The target is a putative restriction endonuclease domain-containing protein from Nocardiopsis kunsanensis.

Target sequence: MRSLRTVTVRIPDSEDRYVPDLAVVPTAVARSEVWLRSAEDLELAVEAVSSSSALHDWKARIKGYARAGVPLYLVTDPSKGGIALFSVPEGGKYQTVERAVPGASVHLGAPFALGIEAAALLQ

Starting minibinder: MEEEIIEADGEEFIIIVDPKKRKADIYVDGKKKTLPLPPGKFASLRAFVDPKDPNKIIIVITLMENGKPKVSKMAIKQ

The two are predicted to dock like this:
Amino acid sequence: MRSLRTVTVRIPDSEDRYVPDLAVVPTAVARSEVWLRSAEDLELAVEAVSSSSALHDWKARIKGYARAGVPLYLVTDPSKGGIALFSVPEGGKYQTVERAVPGASVHLGAPFALGIEAAALLQ
Amino acid sequence: MEEEIIEADGEEFIIIVDPKKRKADIYVDGKKKTLPLPPGKFASLRAFVDPKDPNKIIIVITLMENGKPKVSKMAIKQ
Repeated sequence: MRSLRTVTVRIPDSEDRYVPDLAVVPTAVARSEVWLRSAEDLELAVEAVSSSSALHDWKARIKGYARAGVPLYLVTDPSKGGIALFSVPEGGKYQTVERAVPGASVHLGAPFALGIEAAALLQ
Repeated sequence: MEEEIIEADGEEFIIIVDPKKRKADIYVDGKKKTLPLPPGKFASLRAFVDPKDPNKIIIVITLMENGKPKVSKMAIKQ
């Protein structure tokens, strides 16, 4: 797995393009010479809510990543001190959401199979 | 970040945790159900579709009181 920062990601069957704060892809995908990546290639997308421009787009972003089948979408909110993990995309919708504050963890399934404690992502 | 409203929104549900009022309101398909919360500081929330019943949503809320986890759990059918 390889993390990519500041990568433009296109949602399939849409003109929507997002720049997540972090995108994690399989190593084989990361080696291709593509400057614009499909969201279908992502294993994990991470975005911080503190960007004011994202407030009105959250439902659209959640829907877009779920429709692309991105297994894990992680949202951090440093100003309010919490994180949220969306997972199990089925039928264009995430079937699971976890929220945690510092002292508690969200749990990433395969391929990561690990817990991330909220304080680690909120600095 | 104590006693603030905690919101967890899925595509088909909205969960609003209100630690001050010791409750969580769950909105599914325009219907509201309320889960009472035990004492404690909000720690985590997990909401997921029951693997055995795609019309059933499981909500688990964990609060910490004196270092001990206190759990409230609710199942809601759509």

All structures here are computed, and every verdict on binding comes from a prediction of the interface, not a measurement.

The first step makes the substitutions E11Q and L45F in the starting binder, our initial reference. E11 rests against the target's K63 and K93, while L45 forms a backbone hydrogen bond with target R99. Binding is predicted to be preserved, and the reference stays. Q11 has no lasting target contact, while F45 keeps the backbone bond and adds packing against R99. Either both changes matter little or they offset each other.

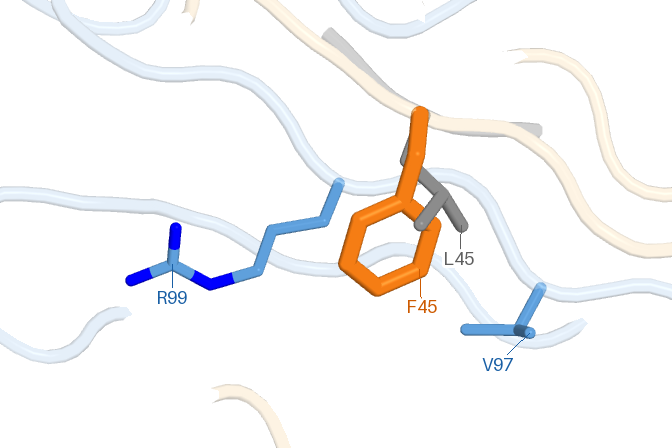
L45F near target V97 and R99, with the old side chain gray, the new one orange and target residues blue. The close-ups each come from a single predicted structure, whose polar contacts are dashed; some don't hold up in repeat predictions, and the text doesn't count them.

Next come I6M and A43G. I6, in the binder's first strand, touches target R99, and A43, in its fifth, pairs backbone to backbone with target V101. The predicted effect is unfavorable, so neither is kept. The variant cannot be placed reliably on the target. Glycine can make the same backbone bond as alanine, but its flexibility may loosen the strand; methionine could also contribute.

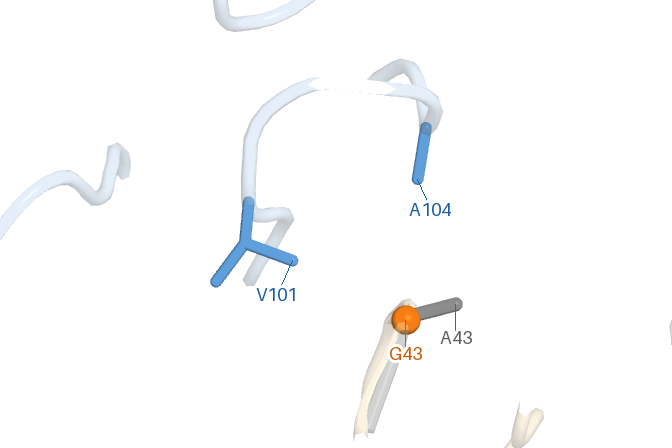
A43G beside target V101 and A104.

E11Y and A47L replace the glutamate lying against target K63 and K93 and an alanine whose backbone bonds to target V97. They yield a binder expected to grip just about as firmly as the reference, which is retained. Y11 lies against target Y94, Q95 and V97, and L47 keeps the backbone bond. New contacts need not bring a gain, especially when old ones are given up.

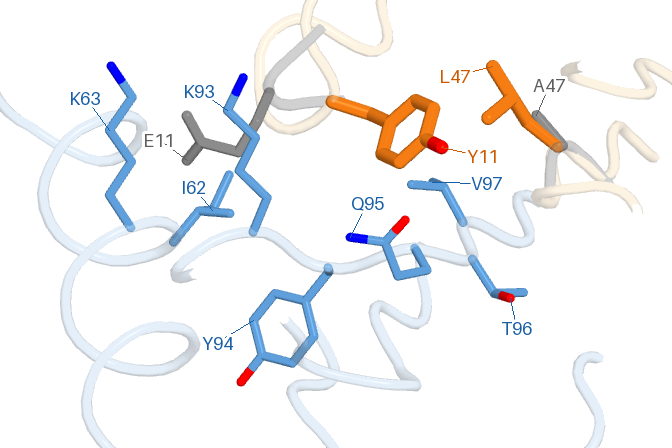
E11Y and A47L among target residues including K63, K93, Y94, Q95 and V97.

The following step pairs F48W with K73E. F48, in the fifth strand, packs against target T96, whereas K73, in the seventh, has no persistent target contact. Predicted binding improves, and this design becomes the reference. W48 still sits on T96, and E73 remains out of contact. The larger indole may cover the threonine better, although the charge reversal could act indirectly, and this step cannot separate the two.

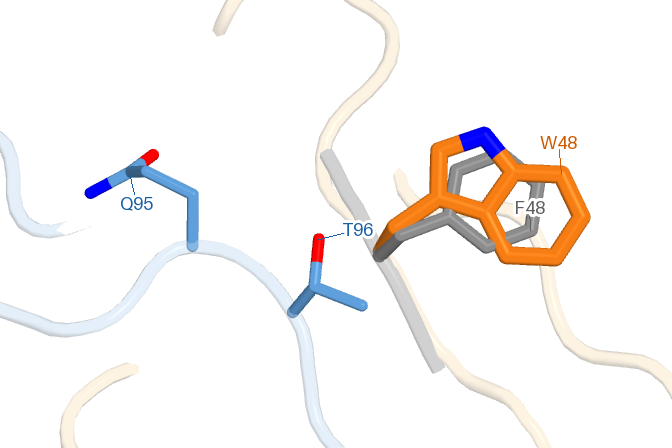
F48W next to target Q95 and T96.

I5P and E7L both fall in the binder's first strand. I5 makes no regular contact with the target, and E7 has a hydrogen bond to target R99 that involves the backbone. The computed effect is strongly unfavorable, and the pair is dropped. No dependable bound arrangement emerges. Proline lacks an amide hydrogen and restricts the backbone, so it may distort the strand even from a position outside the interface.

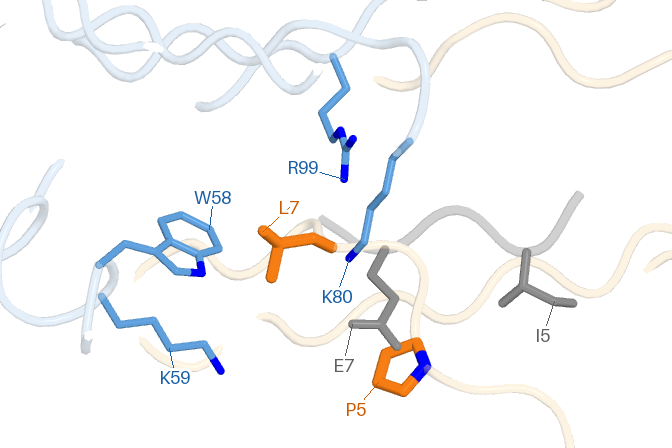
E7L and I5P, overlaid on the earlier design's pose, with target W58, K59, K80 and R99.

I5P is now combined with V60Q, in the sixth strand. Neither original residue consistently touches the target. The resulting binder is predicted to grip far less firmly than the reference and is set aside. Its placement is again uncertain. The shared proline is the natural suspect, though it has not been tested alone.

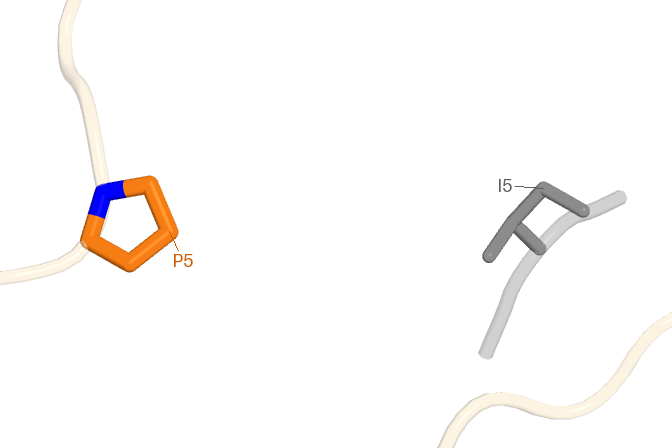
I5P, overlaid on the earlier design's pose, with no target residue near enough to draw.

D9Q and R46H alter two charged binder residues. In the reference, the loop residue D9 forms a salt bridge with target K59, and R46 lies against target E98. Modelled binding is severely impaired, and the reference stands. There is no trustworthy pose to inspect, but glutamine is neutral and histidine mostly so. Losing charge complementarity at either site could explain the drop.

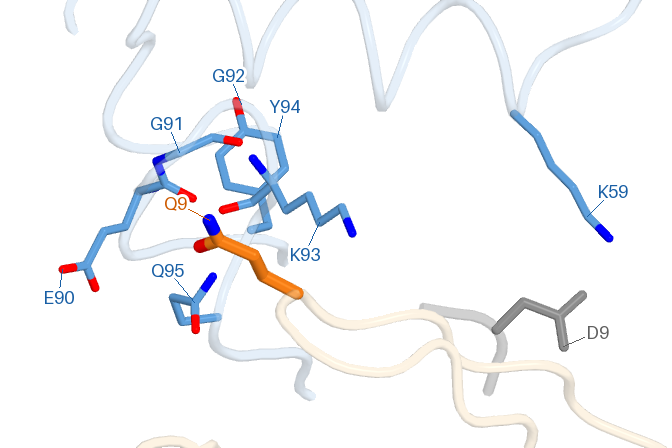
D9Q, overlaid on the earlier design's pose, with target residues including K59, K93, Y94 and Q95.

A8D and A47G replace two binder alanines: A8 touches target R99, and A47 pairs with the backbone of target V97. The prediction is heavily unfavorable, so both are discarded. The model finds no convincing way to dock the variant. Aspartate and glycine are both poor strand formers, which may outweigh any attraction between D8 and R99. Position 47 accepted leucine earlier, so flexibility is a likelier problem there than a need for alanine.

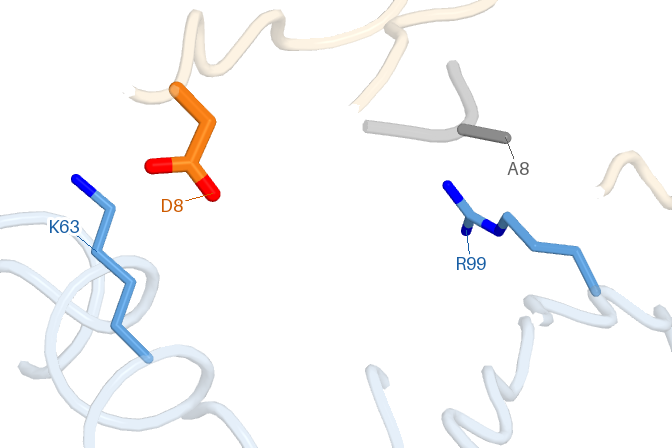
A8D, overlaid on the earlier design's pose, with target K63 and R99.

F42Y is tried alongside L45F. F42 rests on target V101, and L45 bonds to the backbone of target R99. Together they give a binder expected to hold the target less firmly, and it is not kept. Y42 still touches V101, and F45 again adds packing on R99 while keeping its bond. Since L45F was tolerated in the first step, suspicion falls on the tyrosine hydroxyl in a nonpolar contact, though the contacts themselves show no loss.

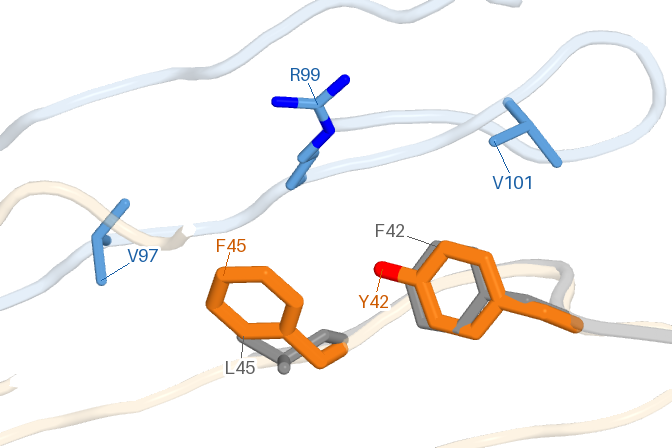
L45F and F42Y beside target V97, R99 and V101.

F13G and S44V change a second-strand residue that touches target V97 and a fifth-strand residue that touches target A100. Binding is predicted to be greatly impaired, leaving the reference unchanged. The bound position is unresolved. Removing a whole aromatic side chain may weaken both the fold and the interface, and valine might crowd the spot beside A100.

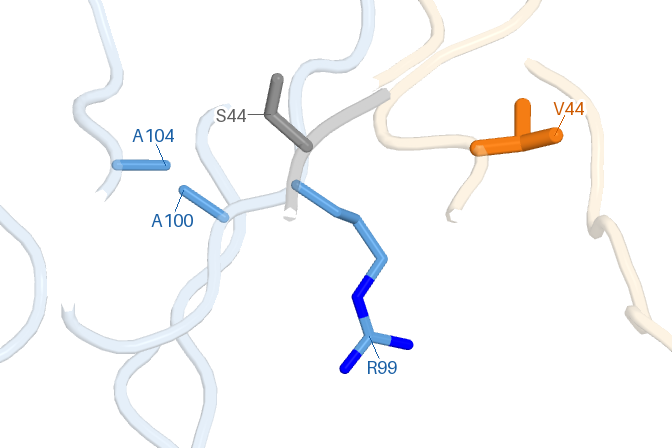
S44V, overlaid on the earlier design's pose, near target R99, A100 and A104.

E7L returns, this time with A8V. Both old residues engage target R99, E7 through its hydrogen bond and A8 through packing. The computed effect is favorable, and the variant becomes the reference. L7 packs against target V97, V8 has no stable target contact, and binder I5 now reaches R99. The first strand appears to settle differently, perhaps helped by valine's preference for strands and a nonpolar partner for V97. The result also points toward proline as the trouble in the earlier E7L pairing.

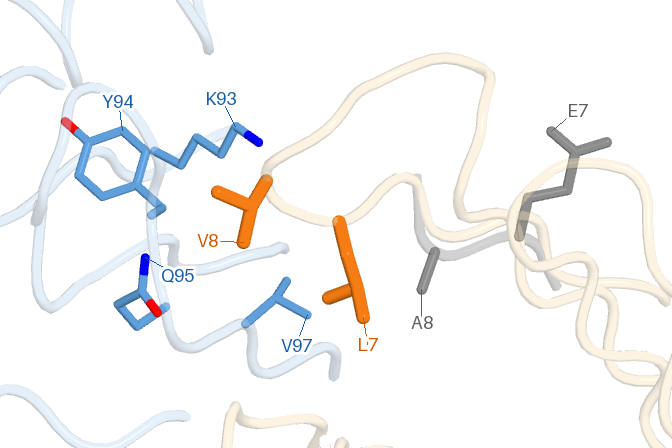
A8V and E7L, with the old binder overlaid on the new pose, near target K93, Y94, Q95 and V97.

F42L and L45Y revisit the phenylalanine resting on target V101 and the leucine paired with the backbone of target R99. They yield a binder predicted to grip less firmly than the reference, so neither is adopted. L42 only grazes V101, while Y45 keeps the backbone bond and leans on R99. Leucine may be too small to cover the valine. However, both unfavorable steps at position 42 also put an aromatic ring at 45, so the blame cannot be assigned cleanly.

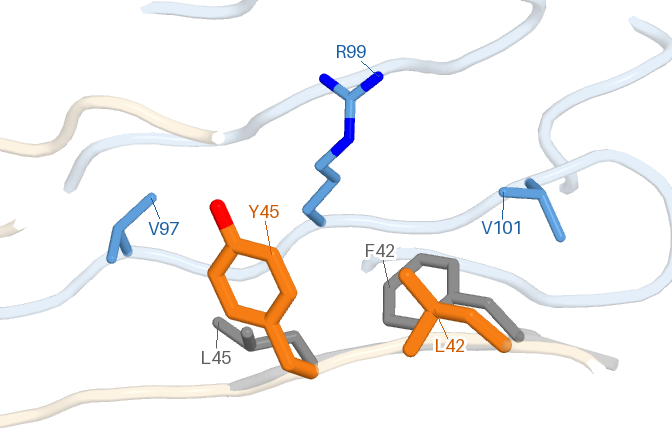
L45Y and F42L beside target V97, R99 and V101.

R46K is then paired with V60Q. R46 lies against target E98, while V60 stays clear of the target. Predicted binding improves, and both are carried forward in a new reference. K46 keeps a positive charge against E98, and Q60 remains away from the interface.

The larger changes are in the first strand. Binder E3 gains a backbone hydrogen bond to target K80, and E4 packs and forms a salt bridge with target R99, while I5 leaves R99 and L7 leaves V97. This rearrangement may explain the gain, but the contacts do not show which substitution causes it.

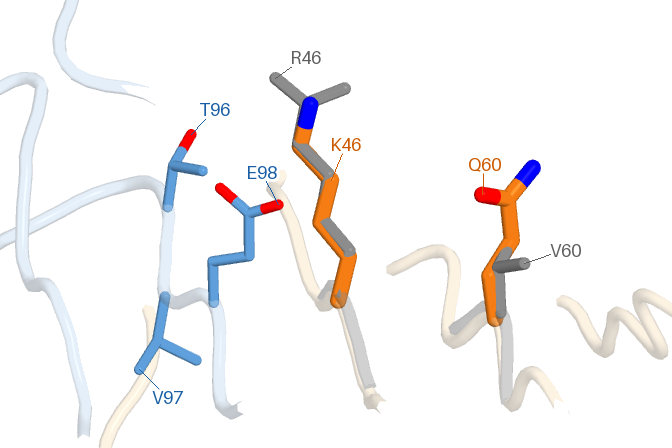
R46K and V60Q, with target T96, V97 and E98.

Another step combines I5P with W48F. In the current reference, I5 rests against L55 in a target helix, and W48 covers target T96. The modelled effect is unfavorable, and the reference holds. F48 still touches T96, but P5 has no lasting target contact and the binder shifts. Binder V8 meets target R99, D9 forms a salt bridge with target K59, and E11 touches target I62, while the E3 bond to K80 and the E4 contacts with R99 disappear. Proline probably disturbs the first strand, so this is no clean test of tryptophan against phenylalanine.

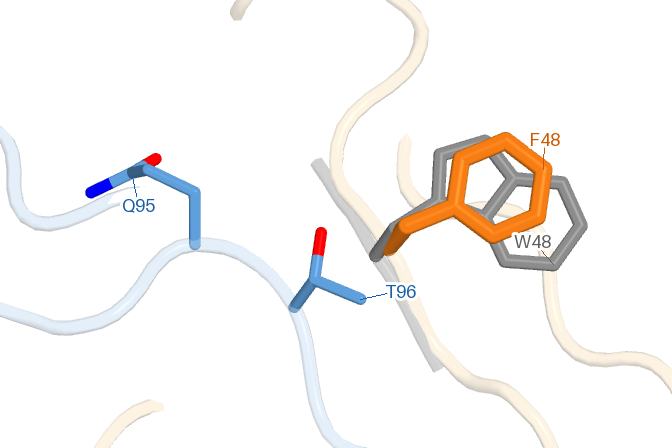
W48F next to target Q95 and T96.

I5P and I6V change neighboring isoleucines, which lie against target L55 and V97 respectively. The resulting binder is expected to grip less firmly than the reference and is not kept. The pose moves, with P5 losing L55 and V6 touching target R99 in place of V97. Binder V8 also reaches R99, D9 pairs with target K59, and E11 touches target K93. These additions apparently do not make up for what is lost, which again includes the E3 and E4 contacts.

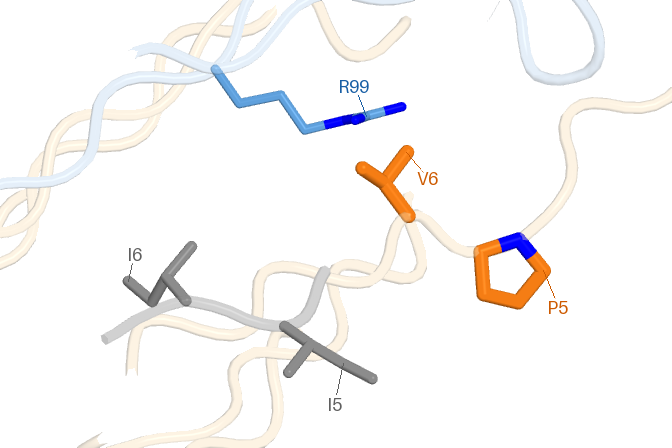
I6V and I5P, with the old binder overlaid on the new pose, near target R99.

M1P accompanies I5P in the next step. M1, at the binder's tip, has no regular target contact, while I5 lies against target L55. Binding is predicted to be impaired, and the reference stays. Neither proline holds a contact with the target. The binder shifts again, bringing its I6 to target R99 and its E11 to target I62 and K93, and E3 and E4 lose their partners. The same loss with three different companion substitutions suggests that proline at position 5 prevents this arrangement of the first strand.

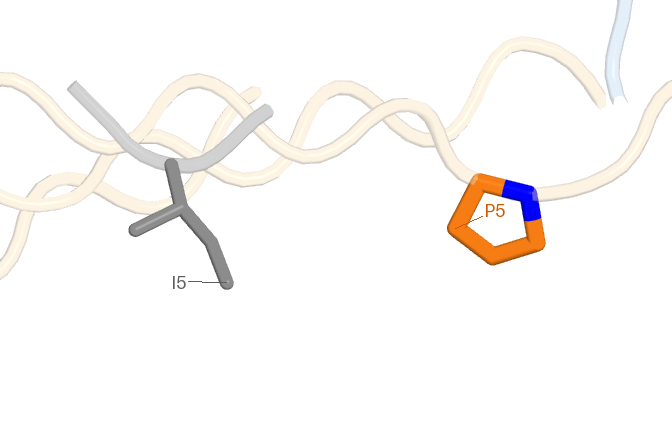
I5P, with the old binder overlaid on the new pose and no target residue near enough to draw.

The best design overall carries E7L, A8V, R46K, F48W, V60Q and K73E. It is predicted to bind far better than the starting minibinder, and its interface is modelled with confidence.

Final sequence: MEEEIILVDGEEFIIIVDPKKRKADIYVDGKKKTLPLPPGKFASLKAWVDPKDPNKIIIQITLMENGKPKVSEMAIKQ

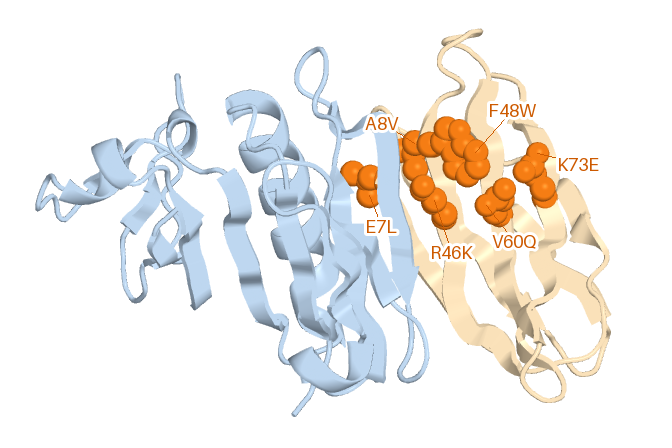
The whole final complex, with the target pale blue, the binder pale orange and the side chains that differ from the start as orange spheres.

The predictions favor a binder that pairs a strand with the target's stretch from Q95 to V101. Binder A43, L45, A47 and V49 make backbone hydrogen bonds to target V101, R99, V97 and Q95, respectively. Between them, the preferred design places phenylalanine at 42 against V101, a small serine at 44 against A100, a positive side chain at 46 against E98, and a large aromatic at 48 against T96.

The binder's first strand and the residues just after it supply the rest of the modelled interface. Nonpolar side chains suit positions 5 to 8: I5 meets target L55, I6 and V8 meet V97, and L7 lies against K59, I62 and K63. Acidic E4 and E12 form salt bridges with target R99 and K59. E3 bonds to target K80, and D9 bonds to the backbone of target Y94 and to Q95.

The predictions argue most consistently against proline at position 5. They also disfavor variants with glycine in the contacting strands, aspartate at 8, replacements for F42, or loss of charge at 9 and 46 together. Because every substitution came with a partner, these preferences remain inferences, but they point toward intact strands with matching charges, and away from adding contacts for their own sake.